# Antibody Fv edits against a DUF3253 domain-containing protein

The target is a DUF3253 domain-containing protein from Pseudomonadota.

Target sequence: MIDSDPIDRISAAIMDYLAIRPQAADSLEGIHHWWINWAGQEAPLEMTQLALESLAAKGQLQVRLLAGREIWSRAPAKQG

Starting Fv, with heavy chain (HC) and light chain (LC) each numbered sequentially: VH: QVQLKQSGPGLVQPSQSLSITCTVSGFSLSYNKVHWVRQSPGKGLEWLGVIGLAGVKFYNTPFTSRLSINKDNSKSQVFFKMNSLQSNDTAIYYCARNEMLEYGILDYWGQGTLVTVSA VL: DILLTQSPVILSVSPGERVSFSCRASQSIGENLHWYQQRTNGSPRLLIKYASTLADGIPSRFSGSGSGTDFTLSINSVESEDIADYYCQQAYEYPLTFGAGTKLELK

Predicted starting complex, target first:
């Protein structure tokens, strides 16, 4: 049995959502509540924020400040 | 109690790199962002950039080629480096705390580091 | 970038007077406007967040109002410790920007 890091599990859930809905974008709160199925085991918002930043550091997500909120979306494809 | 303590030189060599360390206490860099802002008589308060919980960075556009913000969460330290300083970079440089859900609100500031760059 | 225009540049008052500081944004920013106080030789101190919410530990004589493009910071009875520079700052979008400040001084 492998007990993954909670950040890695949340990160996977976010990327699974984006695999189905590649144009989706939302705030931390929206992603936390609507993109992730917690199955009764909801983590603190801070864990979702750490996951979002980890994915952005890997180049998988991007973030912008829009209308007073940070909005996360899939990073654009790298152009050659 | 929340504190941001800045170390680094009060006076700096002209035309060189600036390095400032912001050491935080009373809060965790794993749950808080840190911004850098400078203040000069000519331009007032000018936002330079931010580093997030996991190290995601956003720099103000004029500084992207010469600014580097890094951190070590375990040491409670944020590192500011700016290269190729010119005389118009003379300013007081501040680090400031930003709580996760208070987007862009700078609730606690360091004491400031005066940087003087001669012509 | 969003420009914040503060007026007046200097306010000269006597203790006990009511004063108001103006900040005008170059576009609508909702309530994403924050106010800071900076005393001589001090660092900025957060006073008001989201246009009208007092930050922790800020005396009730301070208040803020406005939304969209026009914002006001008020002190209902100035005390000598309120002598400082006052700045507005927007967090509607990056880059974060500040007004040029209003200096409050004692007559």
């Amino acid at each position: 049995m492998i007990d993954s890091d909670p950040i890695d599990r949340i990160s996977a859930a976010i990327m699974d959502y984006l695999a189905i809905r590649p144009q989706a974008a939302d705030s931390l709160e929206g992603i936390h509540h609507w993109w992730i199925n917690w199955a009764g085991q909801e983590a603190p918002l801070e864990m979702t924020q750490l996951a979002l930043e980890s994915l952005a550091a890997k180049g998988q997500l991007q973030v912008r400040l829009l209308a007073g909120r940070e909005i996360w979306s899939r990073a654009p494809a790298k152009q050659g | 109690q929340v504190q941001l303590k800045q170390s680094g030189p009060g006076l700096v060599q002209p035309s060189q790199s600036l390095s400032i360390t912001c050491t935080v206490s009373g809060f965790s860099l794993s749950y808080n962002k840190v911004h850098w802002v400078r203040q000069s008589p000519g331009k007032g308060l000018e936002w330079l950039g931010v580093i997030g919980l996991a190290g995601v960075k956003f720099y103000n556009t004029p500084f992207t080629s010469r600014l580097s913000i890094n951190k070590d969460n375990s040491k409670s330290q944020v590192f500011f480096k700016m290269n190729s300083l010119q005389s118009n970079d003379t300013a007081i440089y501040y680090c400031a705390r930003n709580e996760m859900l208070e987007y862009g609100i700078l609730d606690y500031w360091g004491q400031g580091t005066l940087v003087t760059v001669s012509a | 970038d969003i420009l914040l225009t503060q007026s007046p540049v200097i306010l000269s008052v006597s203790p006990g007077e009511r004063v108001s500081f103006s900040c005008r944004a170059s576009q609508s920013i909702g309530e994403n406007l924050h106010w800071y106080q900076q005393r001589t030789n001090g660092s900025p101190r957060l006073l008001i967040k989201y246009a009208s919410t007092l930050a922790d530990g800020i005396p009730s004589r301070f208040s803020g109002s406005g939304s969209g493009t026009d914002f006001t910071l008020s002190i209902n009875s100035v005390e000598s410790e309120d002598i400082a520079d006052y700045y507005c700052q927007q967090a509607y979008e990056y880059p974060l920007t500040f007004g040029a400040g209003t200096k409050l001084e004692l007559k």

All structures and binding effects described here come from computation, not measurement.

## HC M100→E

HC M100→E, in CDR-H3, is predicted to bind less well than the starting design. The methionine packs against target helix residues L28, L45, E46 and Q49, whereas the glutamate variant cannot be placed reliably. A negative charge probably suits neither the leucines nor the acidic E46.

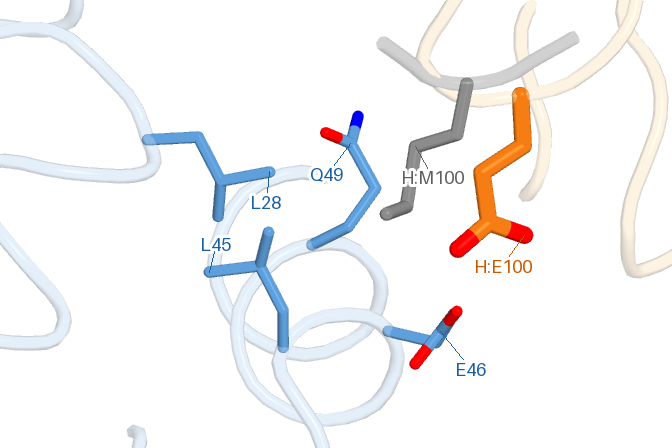
HC M100→E near target L28, L45, E46 and Q49, with the old side chain gray, the new one orange and target residues blue. These views use one predicted model apiece and draw its polar contacts as dashes; the discussion ignores those that don't recur across predictions.

## HC Y103→N

The HC Y103→N variant, also in CDR-H3, roughly keeps the predicted strength of the starting design. Tyrosine hydrogen-bonds to target E29 and lies against G68, R69 and E70. Asparagine instead meets L65 and E70 and hydrogen-bonds to the G68 backbone. Elsewhere, HC Y31, L53 and V56 gain contacts with target L50, E53 and A57, respectively, while other helix contacts disappear. These exchanges may cancel out, and the edit is not kept.

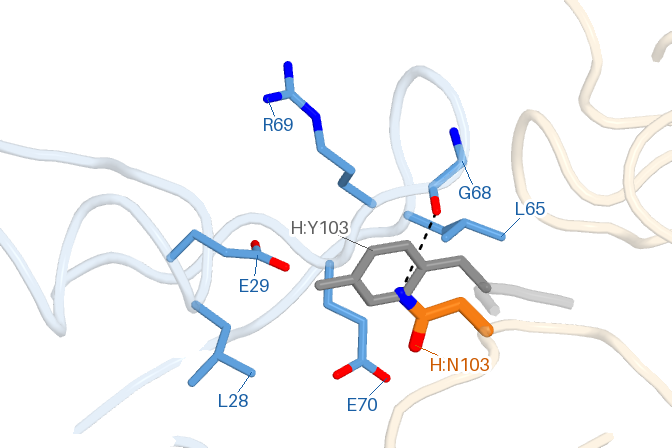
HC Y103→N with target L28, E29, L65, G68, R69 and E70.

## HC Y103→R

In the calculations, HC Y103→R appears to compromise binding severely. No dependable pose emerges to replace the tyrosine's contacts. Arginine might be expected to pair with target E29 or E70, but its long, charged side chain may be hard to accommodate beside target R69.

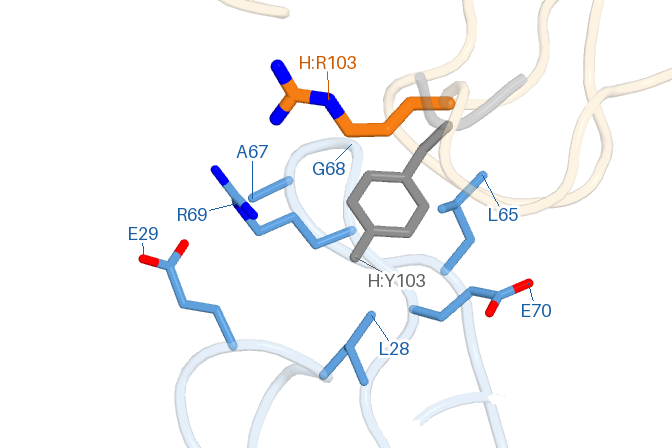
HC Y103→R with target L28, E29, L65 and A67 through E70.

## LC N32→M

LC N32→M, in CDR-L1, rates as neutral for predicted binding. Asparagine only grazes target loop residues A67 and G68, while methionine rests against G68. The closer contact brings no evident benefit, and asparagine stays.

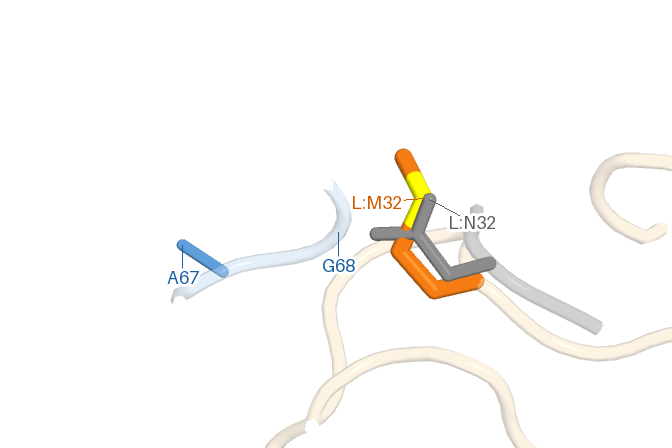
LC N32→M beside target A67 and G68.

## HC Y103→L

The HC Y103→L variant is predicted to lose strength against the best design so far, still the starting Fv. Leucine cannot reproduce the hydrogen bond to target E29, and its pose is too uncertain to assign new contacts. That bond alone is an unlikely explanation, since asparagine gives it up without a net penalty.

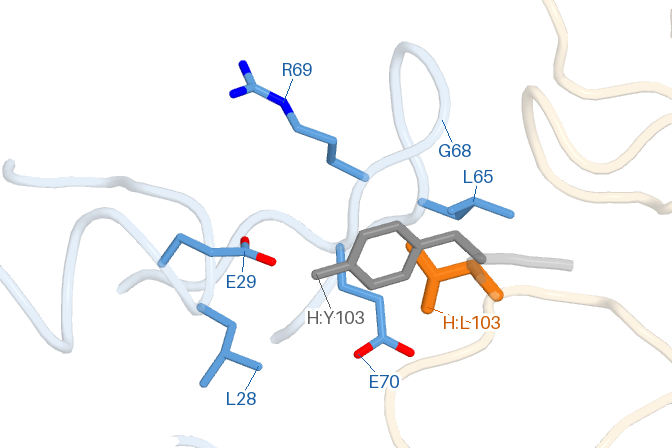
HC Y103→L with target L28, E29, L65, G68, R69 and E70.

## HC M100→H

As modelled, HC M100→H appears to weaken binding. The methionine's packing on target L28, L45, E46 and Q49 gives way to an unreliable pose. Together with the glutamate result, this suggests that the helical patch prefers a flexible, nonpolar chain to a polar ring or an acid.

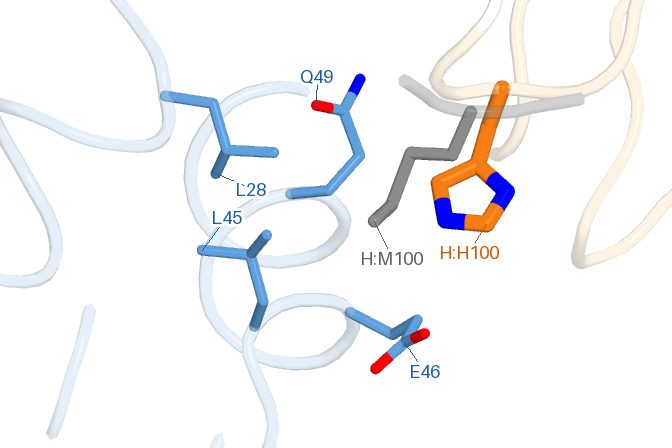
HC M100→H with target L28, L45, E46 and Q49.

## HC Y103→I

HC Y103→I ranks as a large gain for predicted binding and becomes the best design so far. Isoleucine packs on target E70, giving up the tyrosine's contacts with E29, G68 and R69. HC Y31 moves from target E46 to L50, and HC V56 reaches A57. HC L53 now packs on target E53 but loses its backbone hydrogen bond to that residue and its contact with Q49.

Similar shifts accompany asparagine, so they do not explain the size of the gain. Because leucine fares poorly, shape probably matters beyond hydrophobicity: isoleucine branches closer to the backbone and may fit better or steady CDR-H3.

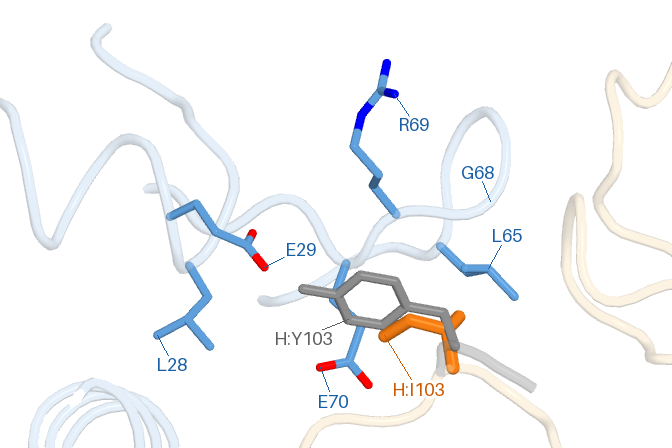
HC Y103→I with target L28, E29, L65, G68, R69 and E70.

## LC G30→D

The LC G30→D variant holds about the same computed strength as the best design so far. Neither residue at this CDR-L1 position makes lasting contact with the target, so the added charge probably has little to act on. Glycine is retained.

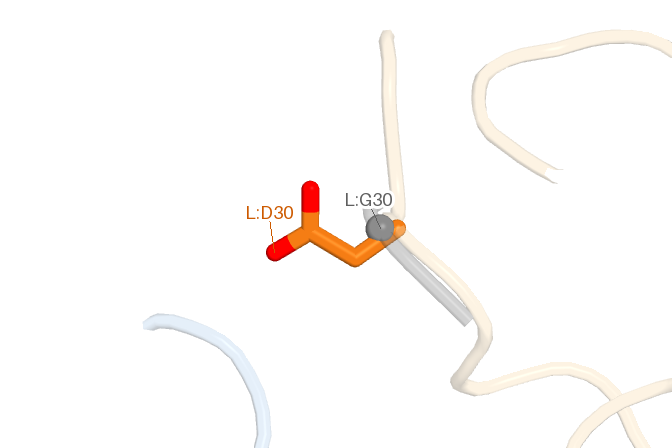
LC G30→D, with no target residue near enough to be drawn.

## HC I103→T

In the model, HC I103→T appears to impair binding. Threonine keeps the packing on target E70 and adds L65, so lost contacts are not the explanation. It shares isoleucine's β-branch but is smaller and polar, suggesting that the branch works best with nonpolar bulk. Isoleucine stays.

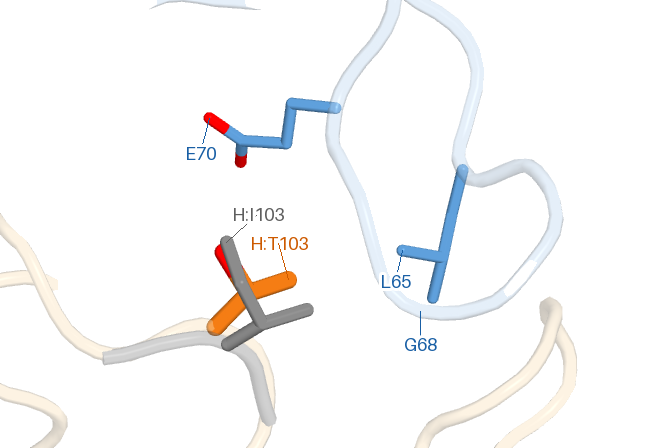
HC I103→T with target L65, G68 and E70.

## HC F58→V

HC F58→V, in CDR-H2, counts as neutral for predicted binding and is not kept. Phenylalanine packs on target strand residue V63, which the shorter valine no longer engages. Meanwhile, HC L53 recovers its backbone hydrogen bond to target E53. Either that compensates, or the V63 contact contributes little.

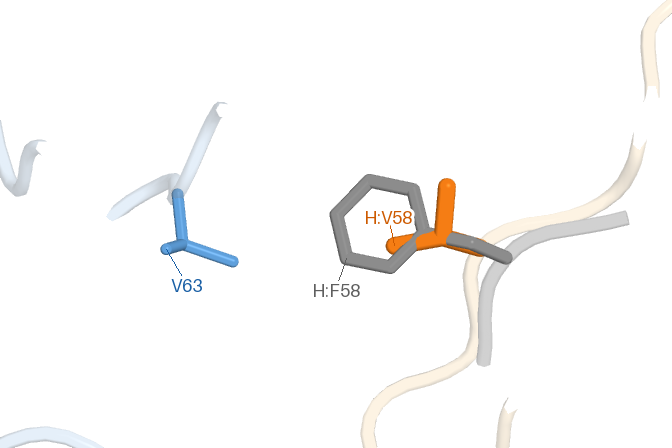
HC F58→V beside target V63.

## HC N98→Q

The HC N98→Q variant gains predicted strength over the best design so far and replaces it. Neither amide at this CDR-H3 position contacts the target consistently. However, HC K33 gains a salt bridge with target E53, and HC I103 now packs on R69. The effect is presumably indirect, with the longer side chain adjusting how the neighbouring loops sit.

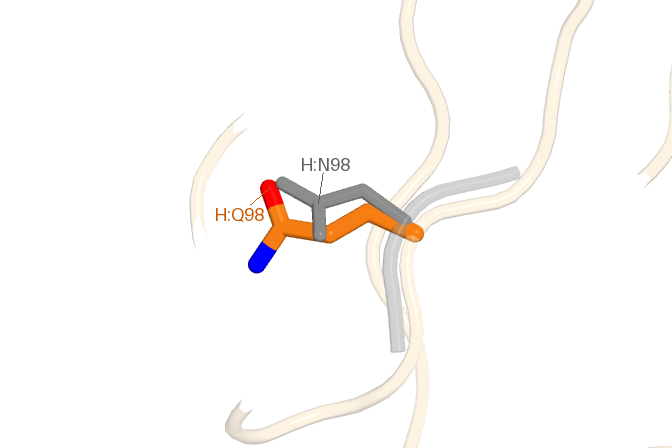
HC N98→Q, with no target residue near enough to be drawn.

## HC F58→M

By calculation, HC F58→M appears to be neutral for binding. Methionine only brushes target V63, where phenylalanine packs against it. As with valine, loosening this contact has little apparent cost, which suggests a tolerant position. Phenylalanine remains.

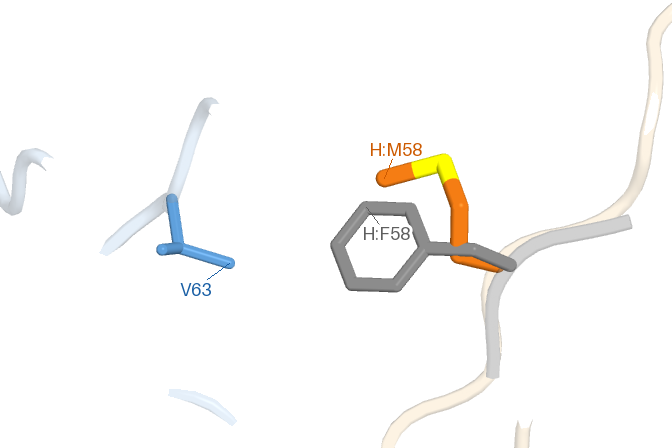
HC F58→M beside target V63.

## LC Y94→F

LC Y94→F, in CDR-L3, makes little difference to predicted binding. Both rings pack on target strand residue L65. The tyrosine's hydrogen bond to target E70, present in the starting design, is already absent from the best design so far, which may be why the hydroxyl is dispensable. The edit is not carried forward.

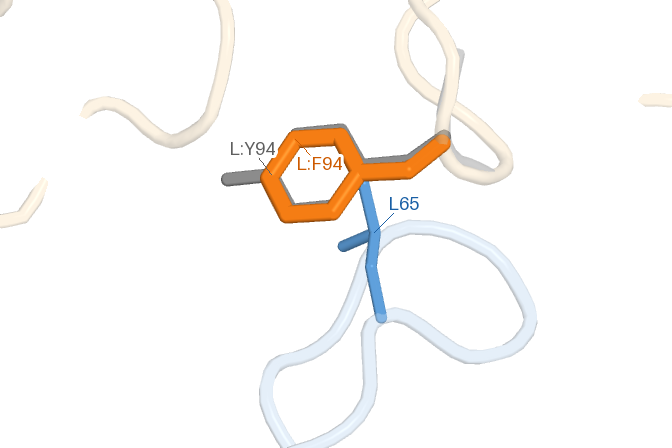
LC Y94→F beside target L65.

## LC Y92→L

The LC Y92→L variant, also in CDR-L3, loses much predicted strength against the best design so far. Tyrosine packs on target A67, and its backbone hydrogen-bonds to the backbones of A67 and G68. Leucine preserves the packing and the G68 bond but loses the A67 bond. The aromatic side chain may therefore help hold the main chain in register with the target loop.

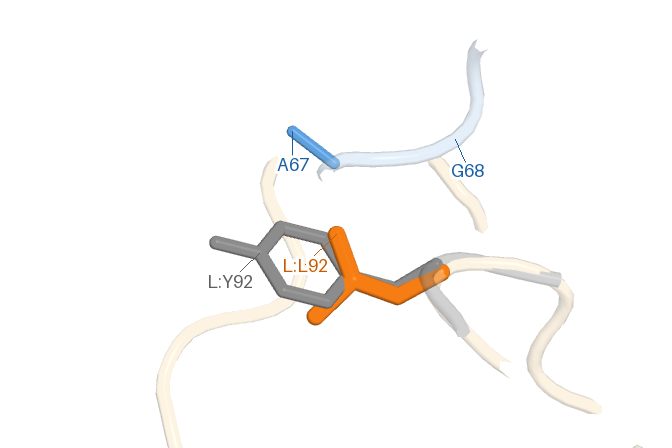
LC Y92→L beside target A67 and G68.

## HC G52→R

In the modelled complex, HC G52→R appears to boost binding, giving a new best design so far. This CDR-H2 glycine makes only marginal contact with target E53. Arginine packs on E53 and V63 and forms salt bridges with E53 and E70, linking the target's helix and strand. HC K33 loses its own bridge to E53, while HC I103 gains contact with target G68. The benefit plausibly comes from filling open space with a positive charge that reaches both glutamates.

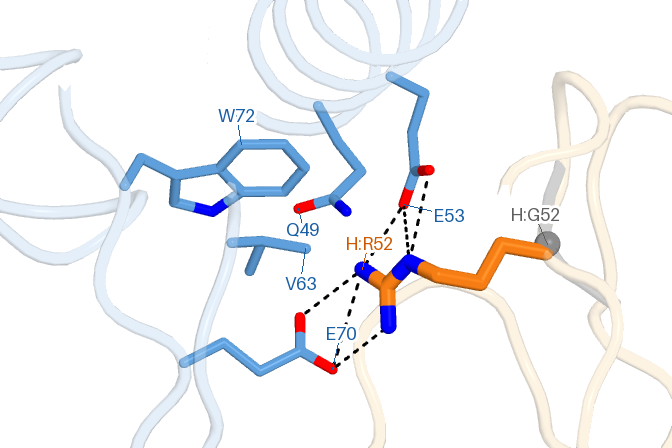
HC G52→R with target Q49, E53, V63, E70 and W72.

## HC Y31→E

HC Y31→E, in CDR-H1, comes out about even for predicted binding and is not adopted. Tyrosine packs on target L50, whereas glutamate finds no stable partner. The L50 contact thus seems to add little.

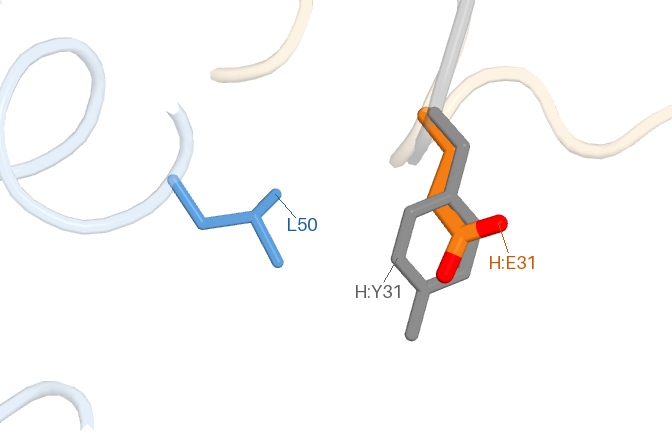
HC Y31→E beside target L50.

## Final design and target preferences

The best design overall carries HC Y103→I, N98→Q and G52→R, with the LC unchanged. Its interface is modelled with confidence, and it is predicted to bind far better than the starting Fv.

Final sequence: VH: QVQLKQSGPGLVQPSQSLSITCTVSGFSLSYNKVHWVRQSPGKGLEWLGVIRLAGVKFYNTPFTSRLSINKDNSKSQVFFKMNSLQSNDTAIYYCARQEMLEIGILDYWGQGTLVTVSA VL: DILLTQSPVILSVSPGERVSFSCRASQSIGENLHWYQQRTNGSPRLLIKYASTLADGIPSRFSGSGSGTDFTLSINSVESEDIADYYCQQAYEYPLTFGAGTKLELK

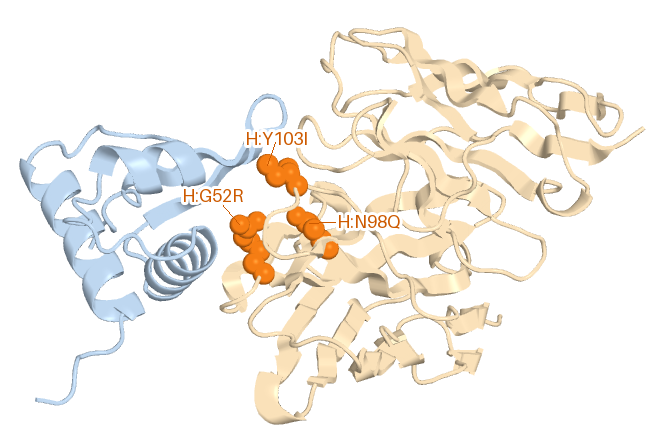
The final complex, with the target pale blue, the binder pale orange and side chains that differ from the start as orange spheres.

The predictions favor positive charge directed at target E53 and E70: HC R52 bridges both, and HC K33 also pairs with E70. Beside target G68, R69 and E70, they favor a nonpolar, β-branched isoleucine at HC 103, supported by glutamine at HC 98 just outside the interface. On the target helices, they favor flexible, nonpolar methionine at HC 100, which ends up against E46, Q49 and L50. At the target's A67–G68 loop, they favor LC Y92 with its backbone pairing intact.

A ring at LC 94 covers target L65, with or without a hydroxyl. HC L53, A54, V56 and L101 add helix packing, though their preferences are untested. HC 31 and 58 and LC 30 and 32 tolerate the substitutions tried.

The predictions argue against glutamate or histidine at HC 100, leucine at LC 92, and leucine, threonine or especially arginine at HC 103. Acidic neighbours alone do not justify an arginine, which is favored at HC 52, where it is modelled reaching both target glutamates.